The target is galactokinase from Bilateria, possibly one domain of it.

Target sequence: MSGEAFRRARHVVGEIQRTAQAAAALSRGDYRAFGRLMVESHHSLRDDYEVSCPELDQLVEAALSAPGVYGSRMTGGGFGGCTVTLLEASAASLAMQHIQGQYSGTATFYLSQAADGAQVLCL

Starting design, a 68-residue minibinder: RVYVFDDPNVSLILTRLPELPPDDEPTLDARLYAAEDEDGNVTSVGMRGTIRRGDDPPRPVDAPLIAH

This is the structural model for those sequences.
Amino acid sequence: MSGEAFRRARHVVGEIQRTAQAAAALSRGDYRAFGRLMVESHHSLRDDYEVSCPELDQLVEAALSAPGVYGSRMTGGGFGGCTVTLLEASAASLAMQHIQGQYSGTATFYLSQAADGAQVLCL
Amino acid sequence: RVYVFDDPNVSLILTRLPELPPDDEPTLDARLYAAEDEDGNVTSVGMRGTIRRGDDPPRPVDAPLIAH
């Protein structure tokens, strides 16, 4: 029995549990709990499934140190090289400045706001 | 079955590593969702919607955040 196979199985079992917990957290509006689950999922991908990359890890860590951020993790949903960050709406501008200030490369930010449509932000 | 969550006090930021030149008017219109299989089990929670870059047509975006 290989340690790699064990770590990959641990990731899959964890995701099954986190998915159910995440949906429950969203249904009750508990964004702190959902954010923690996002972070656990990212760390599981990085450590147990070993599919993360250094740039995405740096972006996540920068986001997690910003005030008002509930959680952040990488995404591979057809975008290649993205993270998604969940945060208080009022903190969005400062969070993007914070992430860019701590990230050593160039990144593009897309901010989604409820209600009145898209917002263009250049940092 | 897909449930969509919308709360004006919460925002999503999609952050991309540069693989294309920056757009002059990038926009994102996305919401959190939970998806269930036919037995009612939650299989993914993520972000979905549309993304626009400049005057290009909007493109769909679907980023599972926790899924199995």

No laboratory measurement stands behind this lesson: the structures and the binding effects alike are computational predictions.

## Trial 1: Leu12Asn/His68Met

The starting design is the best design so far. Leu12, in the binder's second strand, packs against the target's Leu86 and pairs backbone to backbone with Ser112. His68, in the end loop, rests on the target's Glu15, Ile16 and Thr19. What happens when Leu12 becomes Asn and His68 becomes Met?

Prediction: the pair is predicted to destabilize the complex, so neither mutation is kept. Asn12 holds the pairing with Ser112 but loses Leu86, while Met68 keeps only Ile16. A polar side chain probably suits the greasy Leu86 poorly, though the two mutations cannot be separated here.

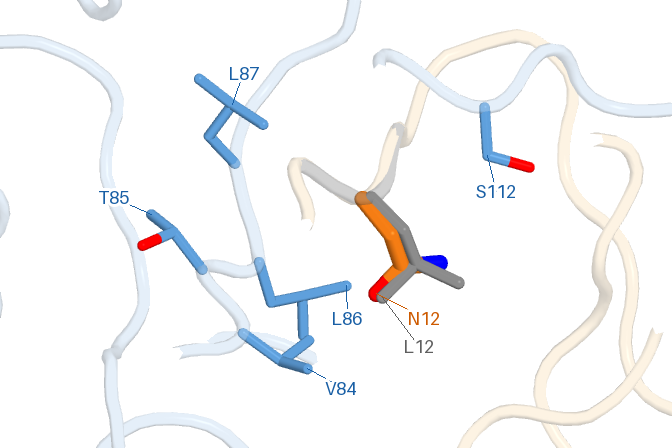
Leu12Asn, with the old side chain gray, the new one orange and the target's residues, including Leu86 and Ser112, blue. Throughout, dashed lines are the polar contacts of just the one model drawn; a bond that most other predictions lack is treated as absent in the text.

## Trial 2: Leu12Trp

If a polar side chain is one test of position 12, a large aromatic one is another. Leu12 again starts from Leu86 and the Ser112 pairing. Does Trp, with far more surface, grip better?

Prediction: predicted binding is reduced, and Leu12 stays. Yet Trp12 touches more of the target, reaching Met38, Val84, Thr85 and Leu86, and keeps its pairing with Ser112. The contacts alone don't explain the loss; the bulk of Trp may carry a cost that they do not show.

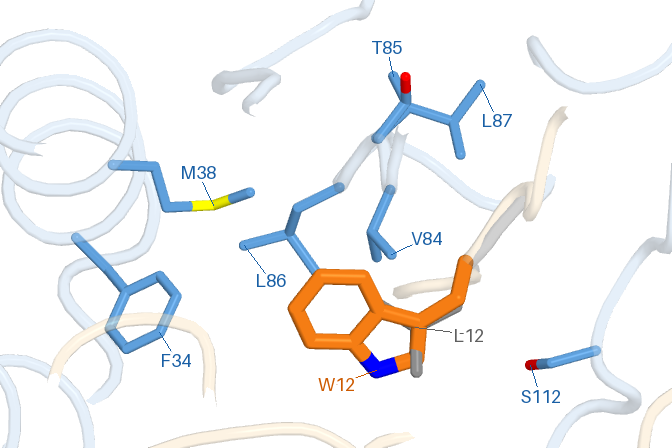
Leu12Trp beside the target's Met38, Val84, Thr85, Leu86 and Ser112.

## Trial 3: Leu28Met

Leu28 sits in the binder's third strand, against the target's Tyr110, Leu111 and Ser112. Met is also hydrophobic, but unbranched and more flexible. Is that a difference the interface can notice?

Prediction: predicted binding is improved, and Met28 is carried forward into the best design so far. It touches the same three target residues, and nearby Pro26 of the binder now also reaches Thr108. The flexible side chain may settle more easily here, but contacts this similar give only a thin explanation.

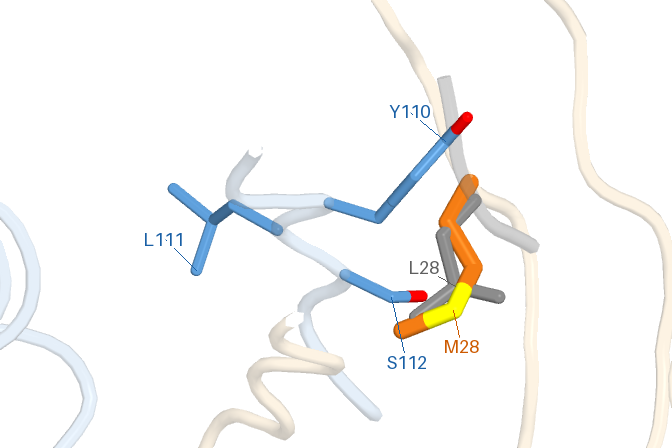
Leu28Met against the target's Tyr110, Leu111 and Ser112.

## Trial 4: Thr15Ile

Thr15, in the second strand, packs on the target's Leu59 and Phe109 and pairs through its backbone with Thr83. Both neighbors are hydrophobic. Should a fully hydrophobic Ile do better than Thr?

Prediction: predicted binding is unchanged, and Thr15 stays. Ile15 keeps every one of those contacts and adds Ile99, but elsewhere the binder's Ile13 loses Phe109 and Leu17 loses Gly81. Thr and Ile are similar in shape, which may be why the exchange matters so little.

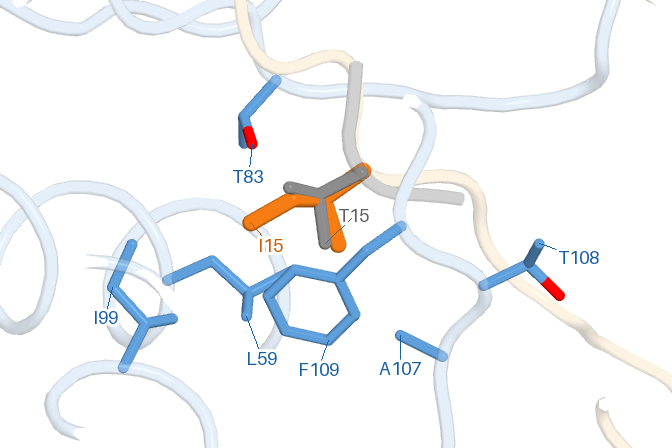
Thr15Ile near the target's Leu59, Thr83, Ile99 and Phe109.

## Trial 5: Arg16Ser

One place along the same strand, the long side chain of Arg16 lies over the target's Cys82 and Tyr110, while its backbone pairs with Thr108. How much is lost if Ser cuts that side chain short?

Prediction: the complex is predicted to be about as stable as before, and Arg16 stays. Ser16 gives up both side-chain contacts but holds the pairing with Thr108. The likely reading is that the backbone matters more here than the reach of Arg.

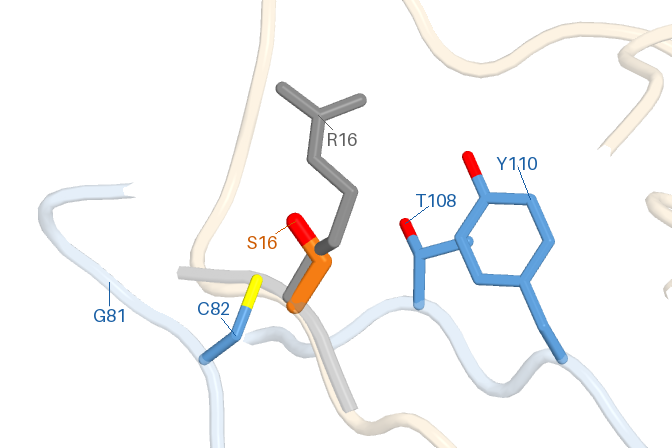
Arg16Ser near the target's Cys82, Thr108 and Tyr110.

## Trial 6: Ser11Ala/Pro18Arg

Ser11, in the second strand, pairs with the target's Leu87 and packs on Ala89. Pro18, in the loop after that strand, has no lasting contact with the target. What might a plain methyl group at 11 and a long positive charge at 18 bring?

Prediction: the pair is predicted to stabilize the complex, and both mutations are carried forward. Ala11 keeps its pairing and packs on Leu87, Ala89 and Gln113. Arg18 forms a salt bridge with the target's Glu55 and pairs with Thr106, while the binder's neighboring Glu19 gains backbone bonds to Thr108. Opposite charges meeting at Glu55 offer a plausible reason, but the trial does not divide the credit.

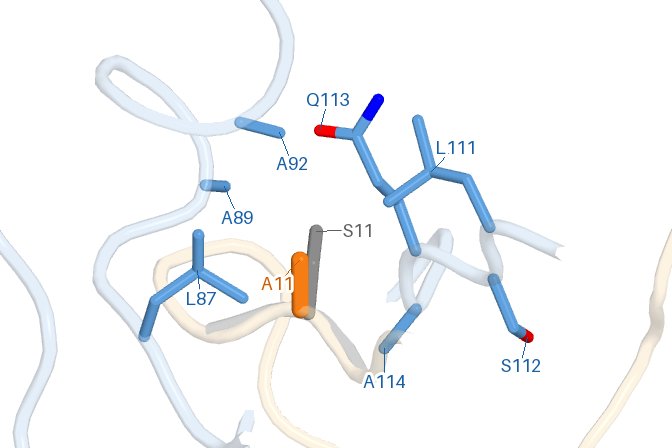
Ser11Ala beside the target's Leu87, Ala89, Ser112 and Gln113.

## Trial 7: Thr15Ile/Met28Leu

The design has changed, so do old questions get new answers? Thr15 still touches Leu59 and Phe109 and pairs with Thr83. Met28 packs on Tyr110, Leu111 and Ser112, with a backbone hydrogen bond to Ser112. Here Ile enters at 15 and Leu returns at 28.

Prediction: predicted binding is unchanged, and the best design so far keeps Thr15 and Met28. Ile15 repeats the contacts of Thr15. Leu28 packs on the same three residues, but its backbone now pairs with Gln113. Swapping one hydrophobic side chain for another of similar size probably alters little.

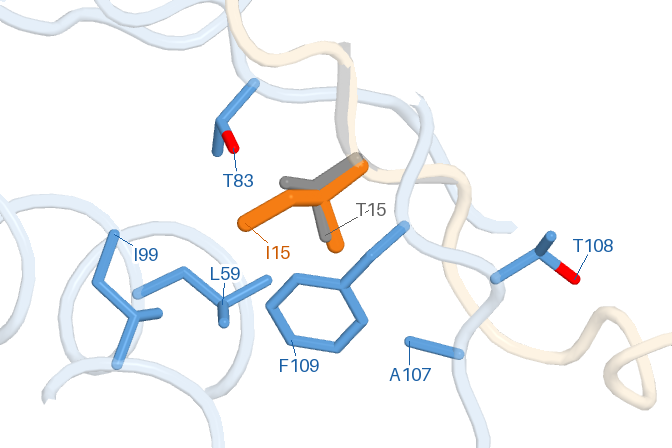
Thr15Ile near the target's Leu59, Thr83 and Phe109.

## Trial 8: Pro26Leu/Arg53Thr

Two binder loops meet at the target's Tyr110. Pro26 packs on it and on Thr108; Arg53 packs on it too, and hydrogen-bonds to both. Can the interface spare Arg53 if Leu replaces Pro26 and Thr replaces Arg53?

Prediction: the pair leaves predicted binding unchanged, and neither mutation is adopted. Leu26 keeps Tyr110 but not Thr108, and Thr53 is too short to hold any lasting contact. The lost hydrogen bonds seem to be worth little, unless Leu26 quietly makes up for them.

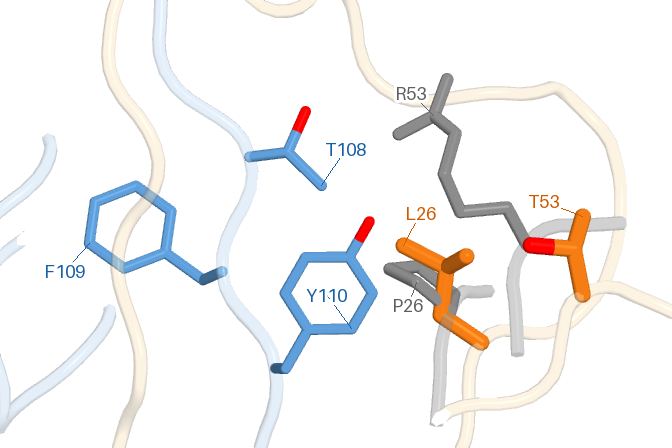
Pro26Leu/Arg53Thr around the target's Thr108 and Tyr110.

## Trial 9: Leu17Gln/Asp29Gly

Leu17 ends the second strand among the target's Glu55, Leu56, Leu59, Gly80 and Gly81, pairing with Gly81. Asp29, in the third strand, only grazes Ser112. What if Gln takes position 17 and Gly position 29?

Prediction: predicted binding is reduced, so Leu17 and Asp29 remain. Gln17 keeps Glu55, Leu56 and the Gly81 pairing, and gains a backbone bond to Tyr103, but loses Leu59 and Gly80. Gly29 still only grazes Ser112. Nearby, Arg18 loses its salt bridge with Glu55. A polar side chain in a largely hydrophobic pocket is a likely cause, though Gly29 may share the blame.

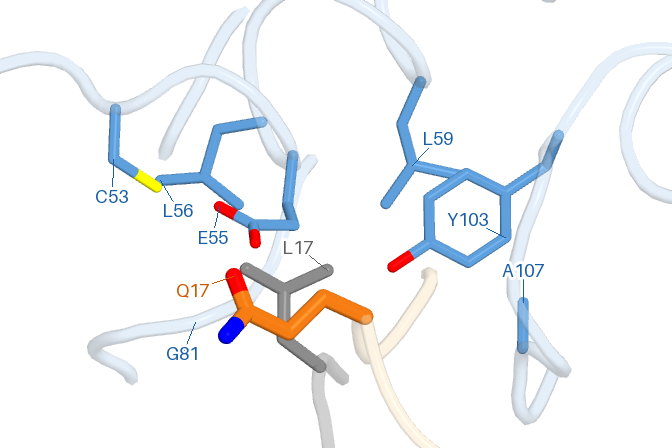
Leu17Gln among the target's Glu55, Leu56, Leu59, Gly81 and Tyr103.

## Trial 10: Val10Phe/Pro22Leu

Val10, early in the second strand, packs on the target's Tyr31 and Leu86. Pro22, in a loop, hardly meets Thr108. Would an aromatic ring at 10 make more of Tyr31, with Leu at 22?

Prediction: no change in predicted binding, and the mutations are set aside. Phe10 touches the same two residues as Val10, and Leu22 touches nothing steadily. The larger ring is tolerated, but it finds no new partner, which fits the flat result.

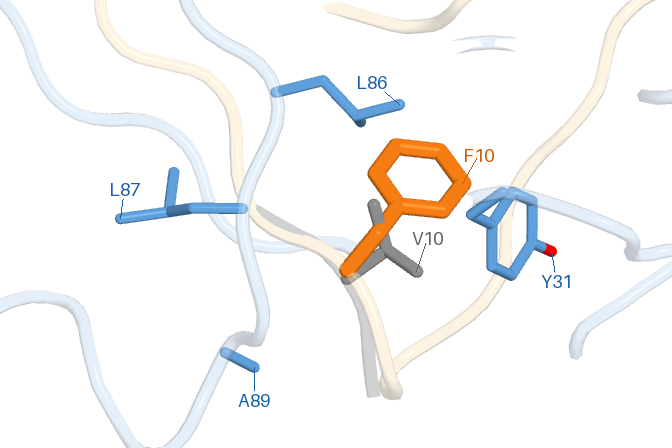
Val10Phe by the target's Tyr31 and Leu86.

## Trial 11: Met28Leu

Leu28Met improved predicted binding in the starting design. Now Met28 packs on Tyr110, Leu111 and Ser112 in a design that also carries Ala11 and Arg18. Does going back to Leu, alone this time, undo the gain?

Prediction: it does not; predicted binding is unchanged, and Met28 stays. Leu28 packs on the same three residues, though the backbone bond to Ser112 is gone. Either hydrophobic side chain appears to suit this spot, so the advantage of Met may depend on the surrounding design, or simply be small.

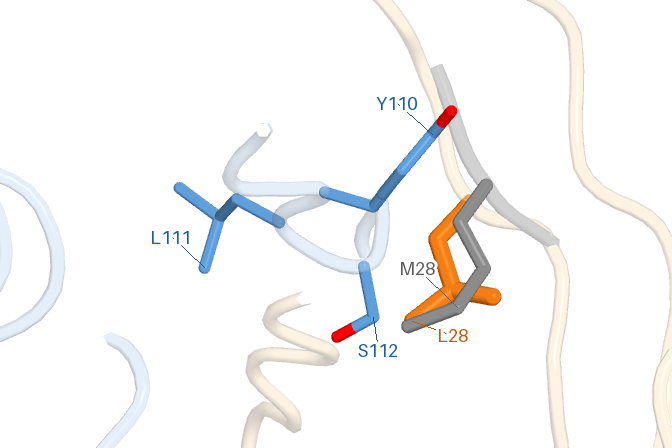
Met28Leu against the target's Tyr110, Leu111 and Ser112.

## Trial 12: Ala11Ser/Leu20Ala

Ala11 pairs with Leu87 and packs on Leu87, Ala89 and Gln113. Leu20, in the loop after the second strand, packs on Thr106 and has a backbone bond to Thr108. If Ser returns at 11 and Leu20 shrinks to Ala, is anything missed?

Prediction: the complex is predicted to be neither stabilized nor destabilized, and both positions stay as they were. Ser11 loses only Gln113; Ala20 loses Thr106 but keeps its backbone bond. Ser and Ala are both small, so position 11 probably accepts either.

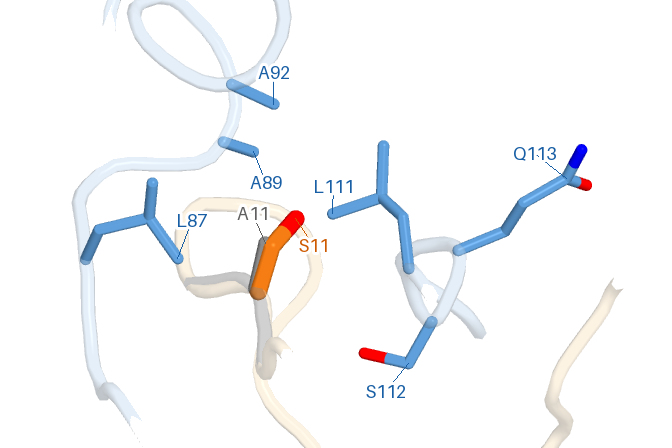
Ala11Ser beside the target's Leu87, Ala89 and Gln113.

## Trial 13: Asp29Glu

Asp29 changed once before, alongside Leu17. Alone, it still only grazes Ser112. Does one more carbon, with the same negative charge, find a partner?

Prediction: predicted binding is unchanged, and Asp29 stays. Glu29 makes no lasting contact with the target. A side chain that hardly meets the target has little to lose, and here the charge is also preserved.

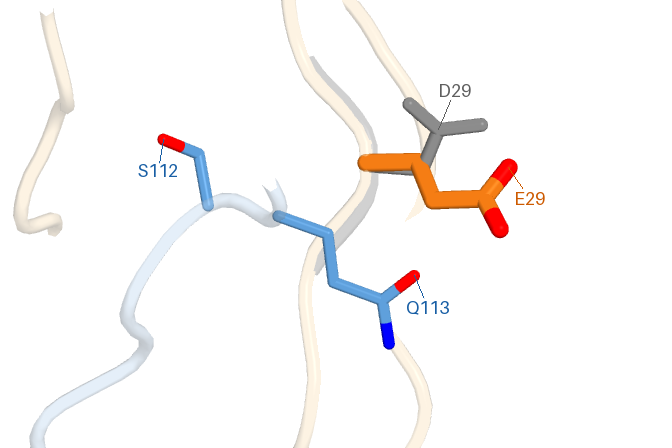
Asp29Glu near the target's Ser112 and Gln113.

## Trial 14: Asp6Lys/Glu19Lys

Asp6, in the first strand, sits near the target's Asp116, negative beside negative. Glu19, in a loop, hydrogen-bonds to Thr108 and Tyr110 and also pairs with Thr108 through its backbone. What follows if both become positive Lys?

Prediction: the pair is predicted to destabilize the complex, and both acids are retained. Lys6 does gain a salt bridge with Asp116, as opposite charges should. Lys19, however, loses every steady contact. That loss probably outweighs the new bridge, though the trial cannot prove which mutation is responsible.

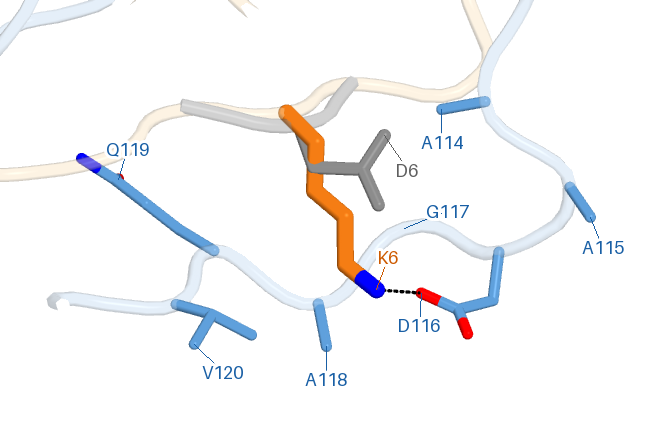
Asp6Lys near the target's Asp116, Gly117 and Ala118.

## Trial 15: Asp6Ser/Leu32Tyr

Asp6 still faces Asp116. Leu32, in the third strand, packs on the target's Leu26 and Phe34. Now Ser removes the charge at 6, while Tyr brings a ring and a hydroxyl to 32. Do new hydrogen bonds pay for the change?

Prediction: predicted binding is reduced, and neither mutation is kept. Ser6 bonds to the backbone of Gly117 and pairs with Ala118; Tyr32 keeps Leu26 and bonds to Tyr31, but loses Phe34. Giving up hydrophobic contact with Phe34 may be the cost, but the mutations remain entangled.

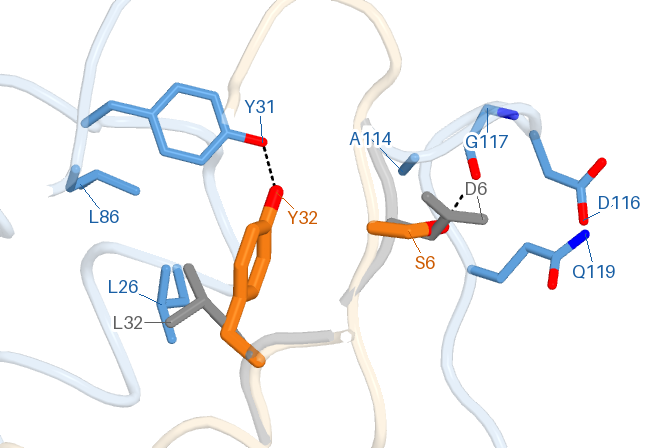
Asp6Ser/Leu32Tyr near the target's Leu26, Tyr31, Asp116 and Gly117.

## Trial 16: Thr15Ile

Thr15 keeps its place on Leu59 and Phe109, paired with Thr83. With Met28, Ala11 and Arg18 all present, does Ile alone now help?

Prediction: predicted binding is unchanged once more, and Thr15 stays. Ile15 reproduces the same contacts, and the binder's Leu32 adds Leu86. The extra hydrophobic character seems to earn nothing measurable in the model.

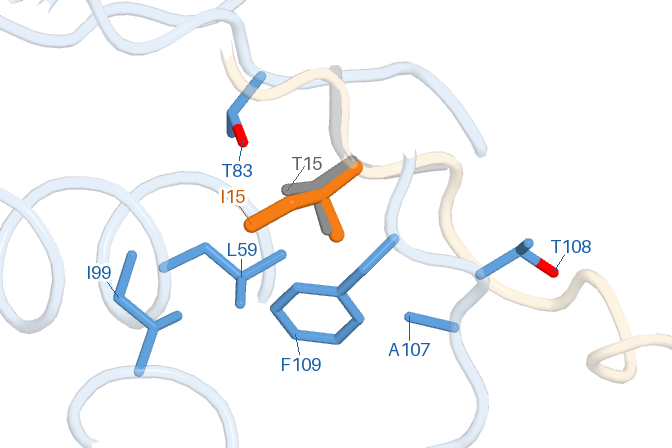
Thr15Ile near the target's Leu59, Thr83 and Phe109.

## Trial 17: Val42Gln

Val42, in a loop, packs on Thr19 and Ala23, both on a target helix. Must this contact be hydrophobic, or will a longer polar Gln serve?

Prediction: Gln serves equally well; predicted binding is unchanged, and Val42 stays. Gln42 keeps Thr19 and Ala23 and adds Ala20. Its extra length may offset its polarity.

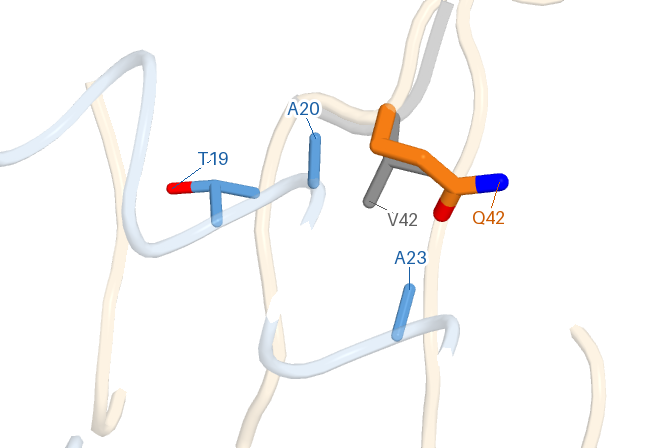
Val42Gln on the target's Thr19, Ala20 and Ala23.

## Trial 18: Asp6Glu

Asp6 has been replaced twice, each time with a partner mutation. Alone, and with its negative charge kept near Asp116, does a slightly longer Glu matter?

Prediction: predicted binding is unchanged, and Asp6 stays. Glu6 merely brushes Ala114, Gly117, Ala118 and Gln119. The charge is the same and no firm contact forms, so little difference is expected.

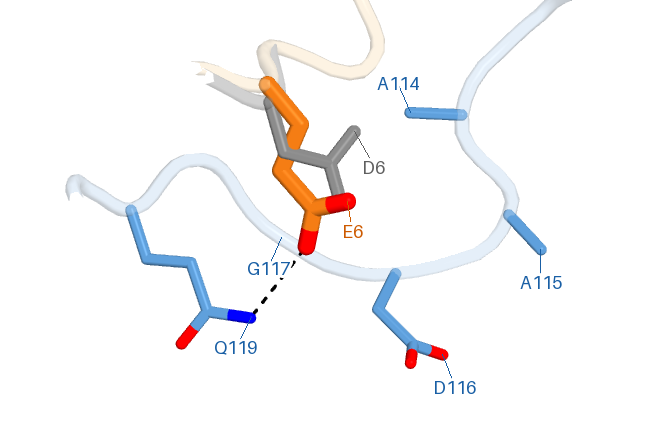
Asp6Glu near the target's Ala114, Asp116, Gly117 and Gln119.

## Trial 19: Ile13Leu/Arg53Trp

Ile13, in the middle of the second strand, packs on the target's Leu87 and Met96 and pairs with Thr85. Arg53 packs on Tyr110 and hydrogen-bonds to it and Thr108. Can Leu stand in for Ile, and Trp for Arg?

Prediction: the pair is predicted to destabilize the complex strongly, and both are rejected. The model no longer settles on a reliable placement of the binder, so there are no new contacts to compare. The bulk of Trp53 or the altered shape at 13 might be at fault; nothing here decides.

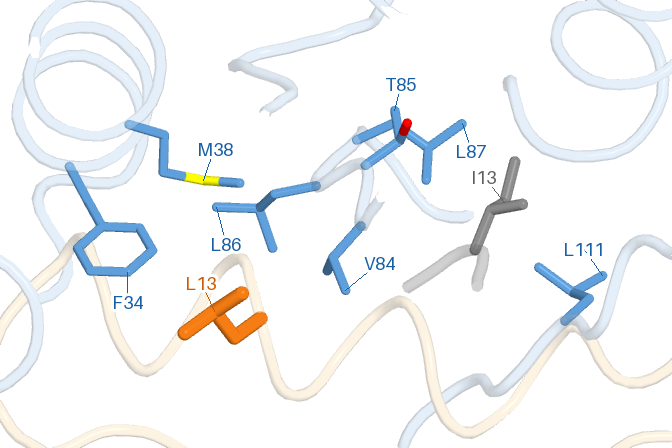
Ile13Leu, laid onto the earlier design's pose, near the target's Val84, Thr85 and Leu87.

## The best design and its lessons

The best design overall carries Ser11Ala, Pro18Arg and Leu28Met: RVYVFDDPNVALILTRLRELPPDDEPTMDARLYAAEDEDGNVTSVGMRGTIRRGDDPPRPVDAPLIAH

Its predicted binding is far better than that of the starting design.

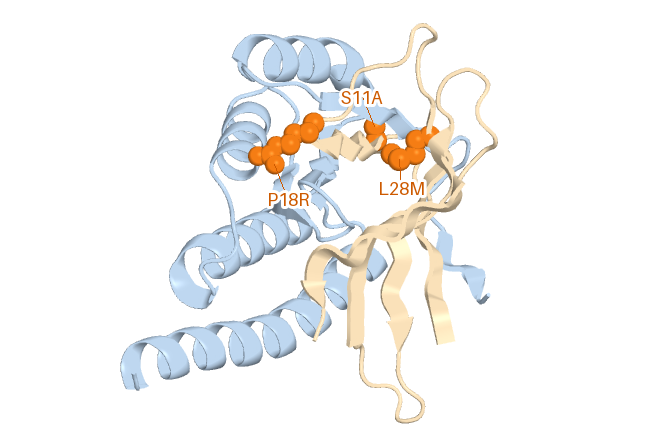
The whole final complex, target pale blue and binder pale orange, with side chains that differ from the start as orange spheres.

What does this target want? The predictions favor a binder whose second strand, residues 9 to 17, pairs backbone to backbone with the target's strands. Within it, position 12 favors a mid-sized hydrophobic residue: Trp alone reduces predicted binding, and Asn does so in company. Position 17 probably wants a hydrophobic side chain too, though Gln was tried only with Asp29Gly. Positions 10, 11, 15 and 16 look more forgiving.

On the third strand, position 28 accepts Met or Leu, and Leu32 is best left facing Leu26 and Phe34. In the loops, Arg18 is a reasonable partner for Glu55, though its gain came together with Ala11. Glu19 is worth keeping for Thr108 and Tyr110. Position 6 tolerates either acid; its other replacements were never tested alone.

What is best avoided is a polar side chain against the target's hydrophobic patches, extra bulk at position 12, and the pairing of Leu13 with Trp53. And a longer list of contacts, as Trp12 shows, does not guarantee better predicted binding.